# Mutations in a nanobody designed against an alphaproteobacterial 2Fe-2S ferredoxin

Target, 2Fe-2S ferredoxin from Alphaproteobacteria: MLRKIKVTFIINDEEERTVEAPIGLSILEIAHSNDLDLEGACEGSLACATCHVMLEEEFYNKLKKPTEAEEDMLDLAFGLTDTSRLGCQIILTEELDGIKVRLPSATRNIKL

Starting nanobody, numbered sequentially along the chain: EVQLVESGGGLVQAGGSLRLSCVASGIPSLSNRLAWYRQPPGNERDWVATILFENTYYADSVKGRFTVSRDNAKNTLYLQMNSLEPEDTATYYCWDVGNEIWGQGTLVTVSS

Folding the sequences together gives this model.
């Protein structure tokens, strides 16, 4: 049994969904394993920005700074905020227990 | 049959080093999303390190002492463990996250 933390996804600014997630996996992987609508078309290769998520400032400041490659790809994402990251680049650690992850606005992943 | 097989475990004195290997068989290659976990006796399986494409991530308890790497030509994932401590005693598992396959584990025992 893997050591897990709590991750809360905020969906469409309305619904919160809390899951227990193994540490060592990315937010993208956790969203997919829980059937959440986070696209991640490039599967974490930094070749797309479709896993764009937004965080609370507290948790954003705990993360390793994004690489230049992540920053360059983020610049292509729609709806950037001051706490935007690519979900495939956020690796869960014990320090992130209770992290809240806001999925981007209302449009369905299937529109792509 | 698709399998990941770890090797390189054994008994080592504190301060020593070991190099673990994880070799895939039955698939053309390891994915680009790979991790090492460990399970100390009587405890949950804990995250050790992740390699996502070219980016590496480490649990705080091993940072600076362990190095994860891969050799695509040999279809092999490695974990170099230096400055081993008794608390590093565990069964070590590789996980190919992209292909969703766990290894069988290799036991590392660090004596004081």
């Amino acid at each position: 049994m893997l050591r897990k933390i709590k991750v809360t996804f905020i969906i469409n600014d309305e619904e919160e969904r809390t899951v227990e997630a193994p540490i060592g996996l990315s937010i993208l992987e956790i969203a997919h394993s829980n059937d959440l609508d986070l696209e991640g078309a490039c599967e974490g290769s930094l070749a797309c920005a479709t896993c764009h998520v937004m965080l609370e400032e507290e948790f954003y400041n705990k993360l390793k700074k994004p690489t230049e490659a992540e920053e360059d790809m983020l610049d292509l994402a729609f709806g950037l905020t001051d706490t935007s990251r690519l979900g495939c680049q956020i690796i869960l650690t014990e320090e992130l227990d209770g992290i809240k992850v806001r999925l981007p606005s209302a449009t369905r992943n299937i529109k792509l | 049959e698709v399998q990941l097989v770890e090797s390189g475990g054994g008994l080592v004195q504190a301060g020593g080093s070991l190099r673990l290997s994880c070799v895939a068989s039955g698939i053309p290659s390891l994915s680009n999303r790979l991790a090492w976990y460990r399970q100390p006796p009587g405890n949950e399986r804990d995250w050790v390190a992740t390699i996502l494409f070219e980016n590496t991530y480490y649990a705080d308890s091993v940072k600076g002492r362990f190095t994860v790497s891969r050799d695509n030509a040999k279809n092999t994932l490695y974990l170099q463990m230096n400055s081993l401590e008794p608390e590093d005693t565990a069964t070590y598992y590789c996980w190919d996250v992209g292909n969703e396959i766990w290894g069988q584990g290799t036991l590392v025992t660090v004596s004081s």

No experiment was performed; all structures and effects on binding were predicted by a model.

## Trial 1: p.Tyr57Ile, p.Val97Arg

With p.Tyr57Ile and p.Val97Arg, predicted binding remained essentially unchanged. In CDR2, Ile57 still packed against target Ile91 but could not supply the tyrosine's hydrogen bond to target Gln89. In CDR3, Arg97 kept the contact with target Leu25 and formed a salt bridge to target Glu29. Gain and loss may have offset each other, and the starting design remained the current lead.

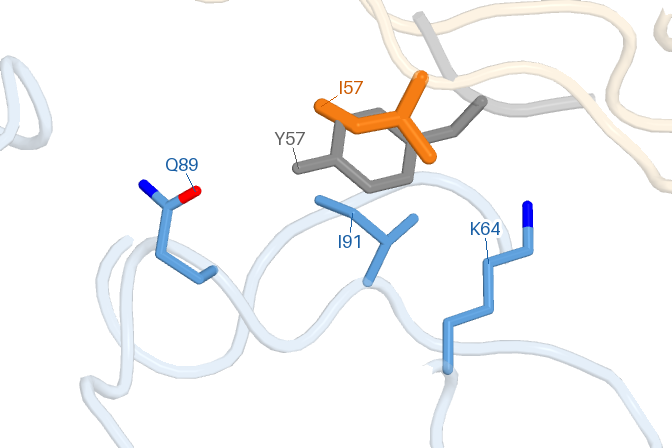
p.Tyr57Ile (old side chain gray, new orange) beside target Lys64, Gln89 and Ile91 (blue). Only one of the repeated predictions is pictured each time, with dashes for its possible hydrogen bonds; the text goes by what most predictions agree on, which may be fewer bonds.

## Trial 2: p.Arg33Lys, p.Leu52Ser, p.Phe53Met, p.Tyr57Phe

In simulations, this variant was predicted to bind about as favorably as the current lead and was not adopted. Lys33 in CDR1 touched target Glu29 without the arginine's salt bridge, and Phe57 replaced the hydrogen bond to target Gln89 with packing. Met53 left target Gly44 and Ser45, while position 52 stayed marginal. A new hydrogen bond from binder Asn55 to the target Gly44 backbone may have compensated.

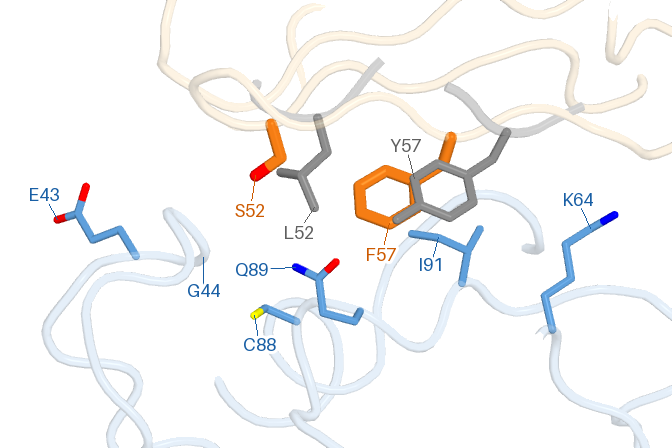
p.Tyr57Phe and p.Leu52Ser near target Glu43, Gln89 and Ile91.

## Trial 3: p.Arg33Tyr, p.Asn99Arg

Together, p.Arg33Tyr and p.Asn99Arg enhanced predicted binding, and the variant became the current lead. Tyr33 exchanged the salt bridge to target Glu29 for a hydrogen bond and also packed on target Ile91. CDR3 position 99 made no stable contact before or after.

The pose shifted. Binder Leu52 settled on target Gln89 and Ile91, and binder Phe53 on target Leu46, while framework Tyr37 and Arg45 released target Leu2. The added hydrophobic packing by CDR2 plausibly explained the gain, although neither mutation was tested alone.

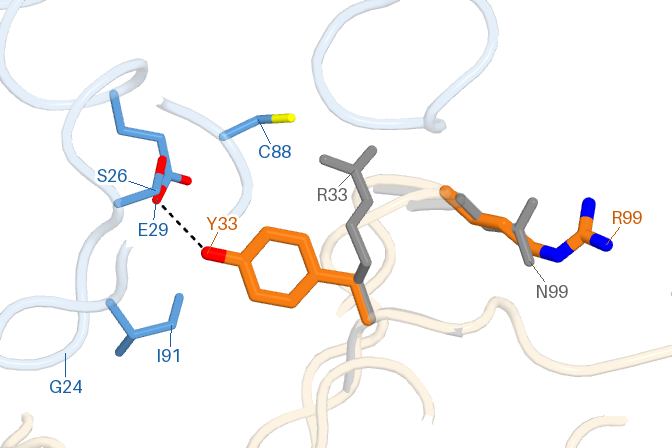
p.Arg33Tyr and p.Asn99Arg with target Glu29 and Ile91, the old binder superposed on the new pose.

## Trial 4: p.Tyr33Arg, p.Leu52Gln

Next to the current lead, the p.Tyr33Arg, p.Leu52Gln variant was predicted to bind worse and was discarded. Arg33 recovered the salt bridge to target Glu29, but polar Gln52 abandoned target Gln89 and Ile91 to hydrogen-bond with the target Cys88 backbone. Framework contacts returned as the pose shifted, and CDR2 lost target Leu46 and Lys64. The new polar bonds apparently did not repay the lost packing.

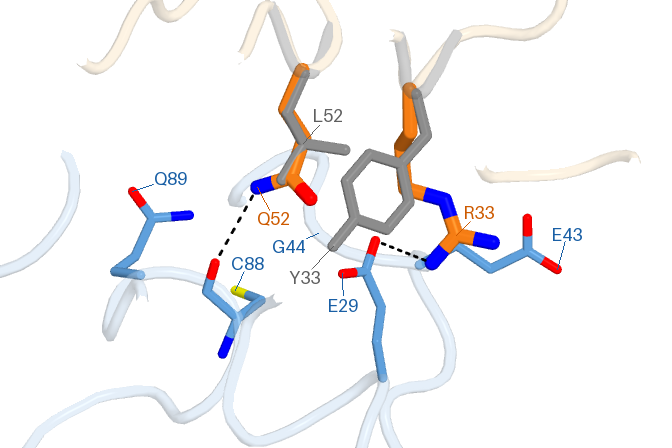
p.Tyr33Arg and p.Leu52Gln near target Glu29, Cys88 and Gln89, the old binder superposed on the new pose.

## Trial 5: p.Leu52Met, p.Phe53Leu, p.Thr56Arg, p.Ala59Ile

Computed affinity after these CDR2 mutations was about the same, so the current lead stood. Met52, hydrophobic like leucine, preserved the packing on target Gln89 and Ile91. Leu53 only grazed target Leu46, and the backbone hydrogen bond from position 56 to target Lys64 disappeared. The larger Ile59 reached target Ile23, perhaps balancing those losses.

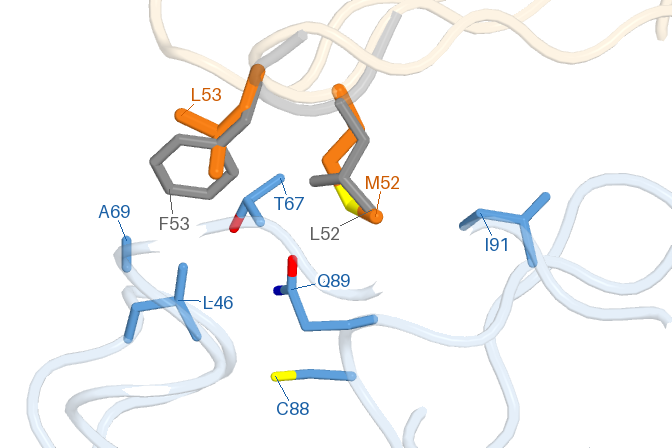
p.Leu52Met and p.Phe53Leu beside target Leu46, Gln89 and Ile91.

## Trial 6: p.Tyr57Leu, p.Tyr58Phe

For the p.Tyr57Leu, p.Tyr58Phe variant, predicted binding deteriorated, and it was set aside. Leu57 still met target Lys64 and Ile91, and Phe58 lost only a faint contact with target Glu94. However, the pose moved, costing binder Tyr33 its hydrogen bond to target Glu29 and binder Leu52 its contact with target Gln89. The tyrosine ring at 57 may have helped hold this orientation.

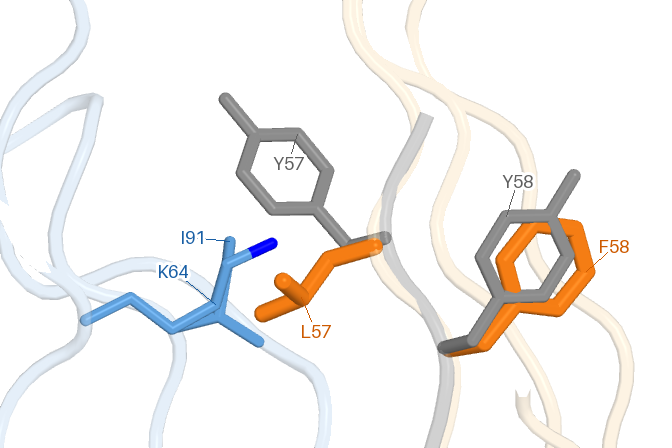
p.Tyr57Leu and p.Tyr58Phe with target Lys64 and Ile91, the old binder superposed on the new pose.

## Trial 7: p.Leu52Asn, p.Tyr57Gln

In the simulated complex, the p.Leu52Asn, p.Tyr57Gln variant was predicted to bind less favorably than the current lead, which was retained. Asn52 withdrew from target Gln89 and Ile91, and Gln57 kept target Ile91 but lost target Lys64. The pose shifted, separating binder Phe53 from target Leu46. The two amides probably covered this nonpolar patch poorly.

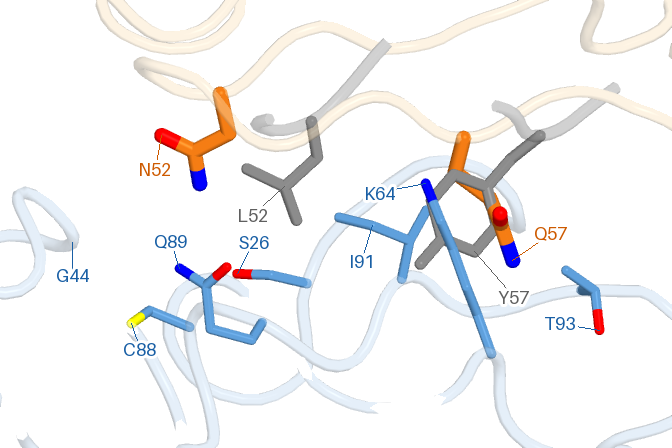
p.Tyr57Gln and p.Leu52Asn near target Lys64, Gln89 and Ile91.

## Trial 8: p.Glu100Tyr

Predicted binding was enhanced by p.Glu100Tyr, which was carried into the current lead. Glu100 in CDR3 had lain close to target Glu43, pairing two negative charges. Tyr100 made no lasting contact, so the benefit likely came from relieving repulsion. Elsewhere, binder Trp47, Glu54 and Trp95 gained packing on target Thr93, Thr67 and Leu25, respectively.

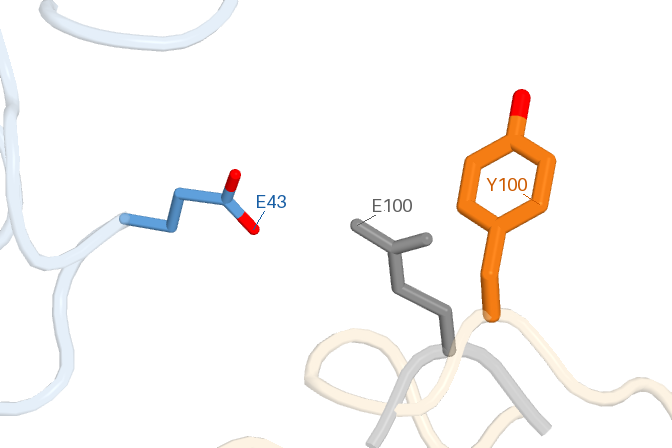
p.Glu100Tyr with target Glu43.

## Trial 9: p.Leu52Gln, p.Asn55Met

Compared with the current lead, the p.Leu52Gln, p.Asn55Met variant was expected to bind worse and was not kept. Gln52 again traded packing on target Gln89 and Ile91 for a hydrogen bond to the target Cys88 backbone. Met55 contacted target Leu46, whereas the asparagine had met target Lys64. The pose shifted and binder Tyr33 lost its hydrogen bond to target Glu29, suggesting that CDR2 helped position its neighbors.

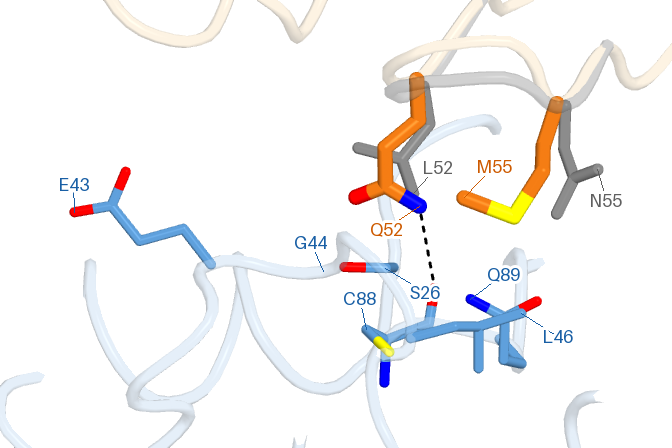
p.Leu52Gln and p.Asn55Met near target Leu46, Cys88 and Gln89, the old binder superposed on the new pose.

## Trial 10: p.Asn55Leu

Modelled affinity following p.Asn55Leu was lower, and asparagine was retained. Asn55 had packed on target Lys64, whereas Leu55 lay against target Thr67. A small polar residue may have suited the lysine's surroundings better, but this exchange of contacts did not clearly explain the loss.

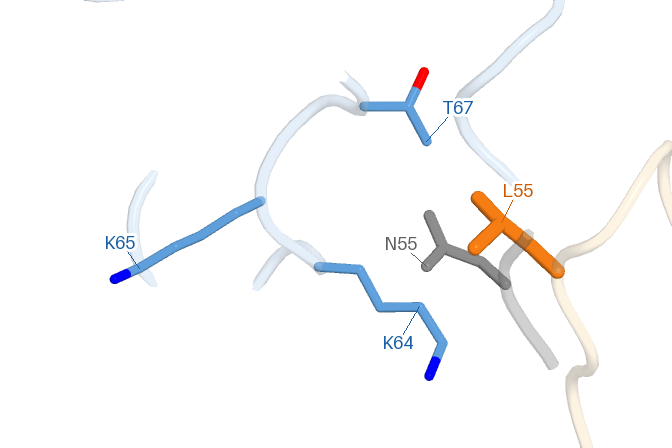
p.Asn55Leu beside target Lys64, Lys65 and Thr67.

## Trial 11: p.Glu54Arg, p.Thr56Ser

With p.Glu54Arg and p.Thr56Ser, modelled binding deteriorated sharply, and both were dropped. Arg54 lost the glutamate's packing on target Thr67, while position 56 stayed at the fringe of target Lys64. Binder Tyr33 also lost its hydrogen bond to target Glu29, and binder Phe53 left target Leu46. Reversing the charge near the target's lysine may have unsettled CDR2.

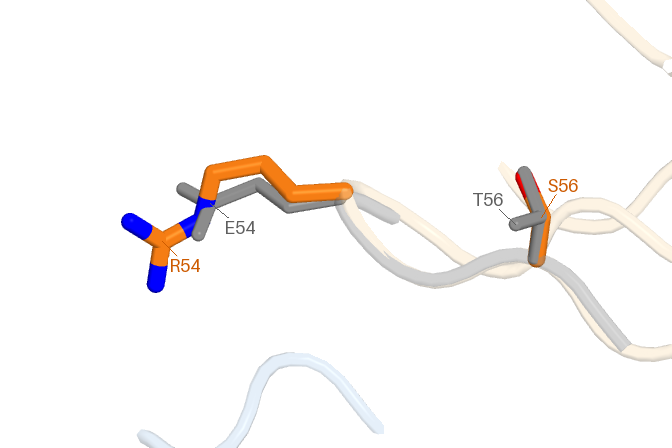
p.Thr56Ser and p.Glu54Arg, the old binder superposed on the new pose, with no target residue close enough to draw.

## Trial 12: p.Leu52Trp, p.Tyr57Arg

In simulations, the p.Leu52Trp, p.Tyr57Arg variant was predicted to bind far less favorably than the current lead and was rejected. It docked differently, with Trp52 on target Leu28, Glu29 and His32 instead of Gln89 and Ile91. Arg57 lost target Lys64 but formed a salt bridge with target Glu29 and a hydrogen bond to the target Gly24 backbone. Tryptophan may have been too bulky for the leucine's site.

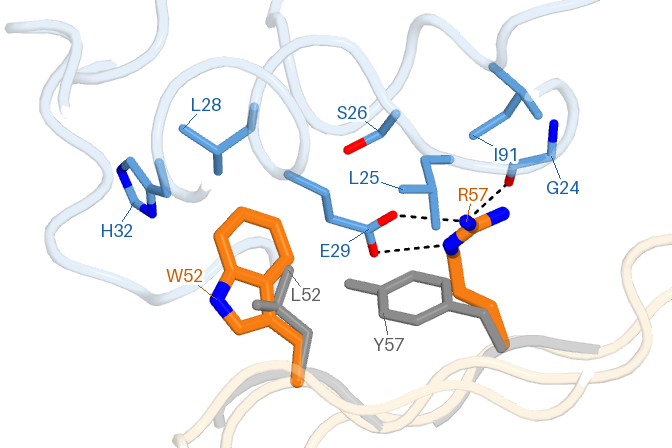
p.Leu52Trp and p.Tyr57Arg near target Gly24, Glu29 and His32, the old binder superposed on the new pose.

## Trial 13: p.Tyr33Asp, p.Leu52Ile

Predicted binding was greatly diminished by p.Tyr33Asp with p.Leu52Ile, and the current lead stood. No reliable complex emerged, so new contacts could not be assigned. Asp33 would have put a negative charge where tyrosine had hydrogen-bonded to target Glu29. This seemed a likelier cause than the conservative change at 52, although the two were not separated.

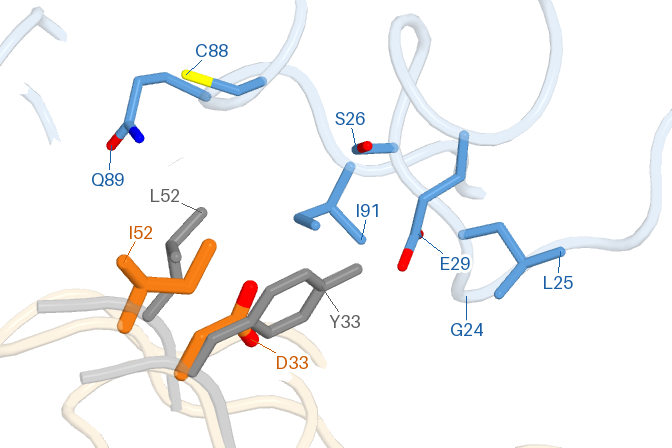
p.Tyr33Asp and p.Leu52Ile placed on the earlier pose, near target Glu29, Gln89 and Ile91.

## Trial 14: p.Phe53Ser, p.Tyr57Met

Next to the current lead, the p.Phe53Ser, p.Tyr57Met variant was predicted to bind far worse and was discarded. Phe53 had covered target Ser45, Leu46 and Gln89, whereas little Ser53 offered only a hydrogen bond to the target Gly44 backbone. Met57 kept the tyrosine's partners, but binder Tyr33 and Leu52 both lost target Ile91. Removing two aromatic rings probably left CDR2 poorly seated.

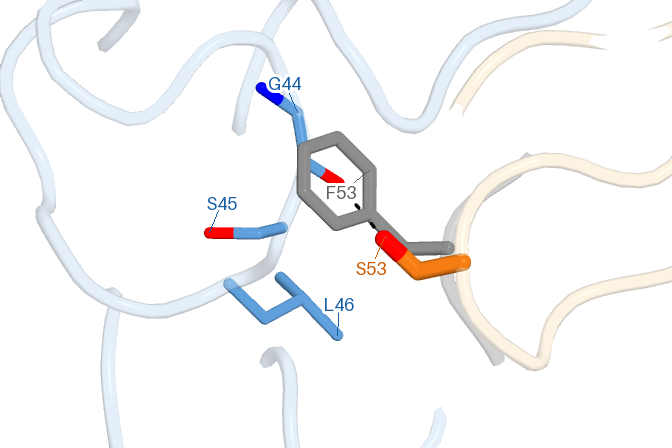
p.Phe53Ser beside target Gly44, Ser45 and Leu46, the old binder superposed on the new pose.

## Trial 15: p.Leu52Asn

Computed affinity following p.Leu52Asn alone was lower, so leucine stayed. Asn52 still touched target Ile91 and gained a hydrogen bond to target Gln89, while binder Asp60 lost its backbone hydrogen bond to target Glu94. This isolated change suggested that, in this pose, nonpolar packing at 52 was worth more than an added polar bond.

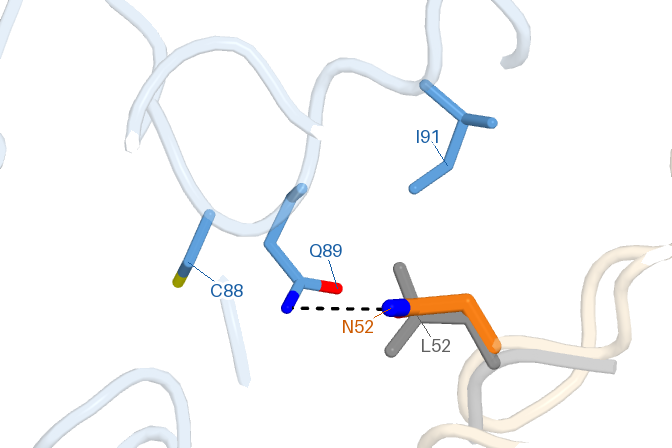
p.Leu52Asn beside target Cys88, Gln89 and Ile91.

## Trial 16: p.Tyr33Trp, p.Thr50Glu, p.Thr56Met, p.Ala59Val

For this variant, predicted binding deteriorated severely, and it was not adopted. The model found no dependable pose. Trp33 may have crowded the tyrosine's site between target Glu29 and Ile91, and Glu50 would have brought charge near nonpolar target Gly24 and Ile91. Positions 56 and 59 had made only light contact. No single mutation could be blamed.

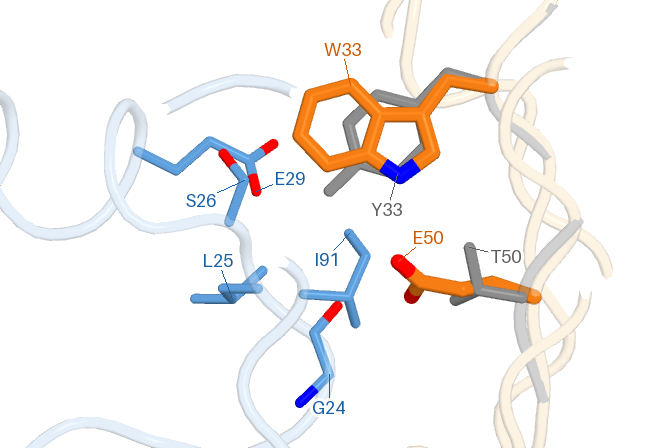
p.Tyr33Trp and p.Thr50Glu placed on the earlier pose, near target Gly24, Glu29 and Ile91.

## Trial 17: p.Thr50Ser, p.Leu52Ser, p.Glu54Tyr, p.Asn55Glu

On the basis of simulations, this variant was expected to bind far less favorably than the current lead and was set aside. Its placement was too uncertain to define contacts. Beyond trimming the peripheral Thr50, it replaced the residues packing on target Gln89 and Ile91 (Leu52), Thr67 (Glu54) and Lys64 (Asn55). Serine at 52 had been tolerated in trial 2, but the leucine then had little packing to lose.

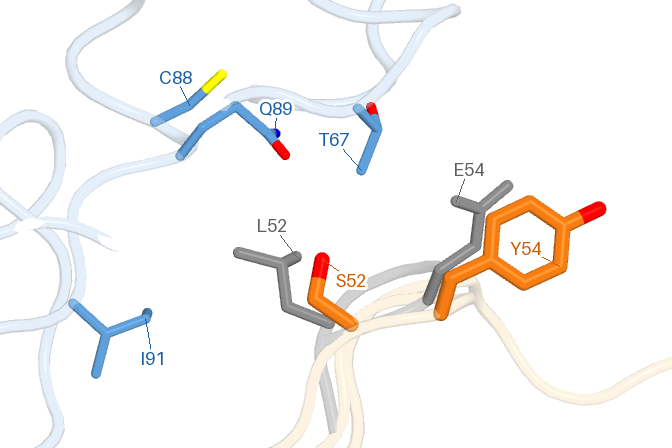
p.Leu52Ser and p.Glu54Tyr placed on the earlier pose, near target Thr67, Gln89 and Ile91.

## Trial 18: p.Tyr33Arg, p.Leu34Val, p.Ala59Val, p.Val97Ala

Together, these mutations enhanced predicted binding, and the variant became the current lead. Arg33 gave up the tyrosine's packing on target Ile91 but formed a salt bridge with target Glu29 and a hydrogen bond to the target Gly24 backbone. Val59 reached target Ile23. Val34 in CDR1 made no contact, and Ala97 shed a marginal one with target Glu29.

Unlike in trial 4, arginine was accompanied by Leu52, and the CDR2 packing largely survived. The new contacts at 33 and 59 plausibly outweighed the losses, which included binder Trp95 leaving target Leu25, but individual contributions were unresolved.

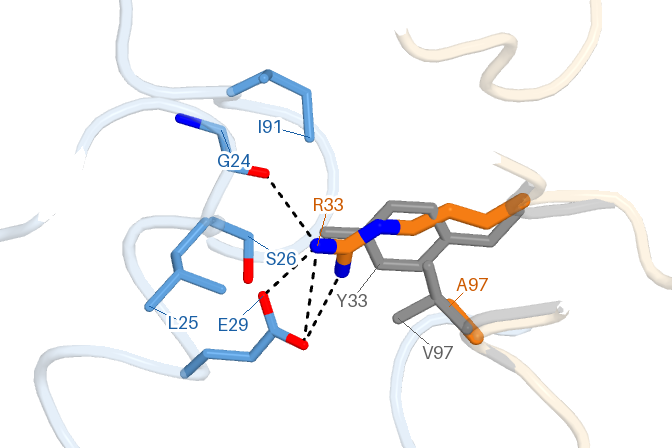
p.Tyr33Arg and p.Val97Ala near target Gly24, Leu25 and Glu29.

## Trial 19: p.Leu52Glu, p.Glu54Asp

Compared with the current lead, the p.Leu52Glu, p.Glu54Asp variant was predicted to bind far worse and was rejected. No credible pose was obtained. Glu52 would have pressed a carboxylate against target Ile91, probably at a high desolvation cost, and the shorter Asp54 may have fallen short of target Thr67.

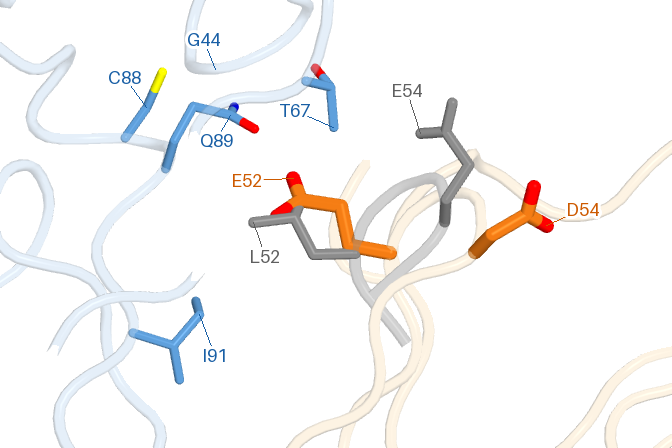
p.Leu52Glu and p.Glu54Asp placed on the earlier pose, near target Thr67, Gln89 and Ile91.

## Final design and the target's preferences

The best design came from trial 18: EVQLVESGGGLVQAGGSLRLSCVASGIPSLSNRVAWYRQPPGNERDWVATILFENTYYVDSVKGRFTVSRDNAKNTLYLQMNSLEPEDTATYYCWDAGRYIWGQGTLVTVSS

It carried p.Leu34Val, p.Ala59Val, p.Val97Ala, p.Asn99Arg and p.Glu100Tyr, with position 33 restored to arginine. Its interface was modelled with confidence, and it was predicted to bind far better than the starting nanobody.

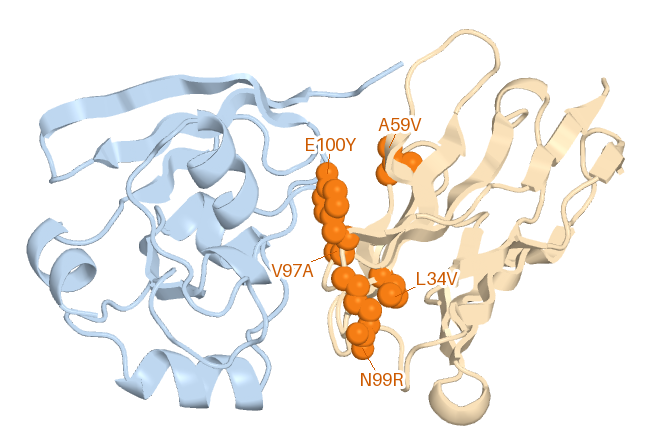
The final complex, with the target pale blue, the binder pale orange and side chains differing from the start as orange spheres.

The predictions favored an interface carried by CDR2, with a medium-sized hydrophobic residue at 52 (leucine, or possibly methionine) on target Gln89 and Ile91. Phe53 covered target Leu46, and Tyr57 spanned target Lys64 and Ile91. Valine at 59 and framework Trp47 packed on target Ile23, while Glu54 and Asn55 were best left against target Thr67 and Lys64. Thr56 and Asp60 added backbone hydrogen bonds to target Lys64 and Glu94, although the latter pairing also brought like charges together. Target Glu29 favored a long hydrogen-bond donor, arginine or tyrosine, at binder position 33.

Once CDR2 was seated, the predictions disfavored polar, charged or very bulky residues at 52, leucine at 55, and acidic residues facing target Glu29 or Glu43. Variants with serine at 53 or a nonaromatic residue at 57 also fared worse. Only the effects of p.Leu52Asn, p.Asn55Leu and p.Glu100Tyr were isolated, and the other preferences were inferred from combinations. New hydrogen bonds generally did not make up for lost CDR2 packing.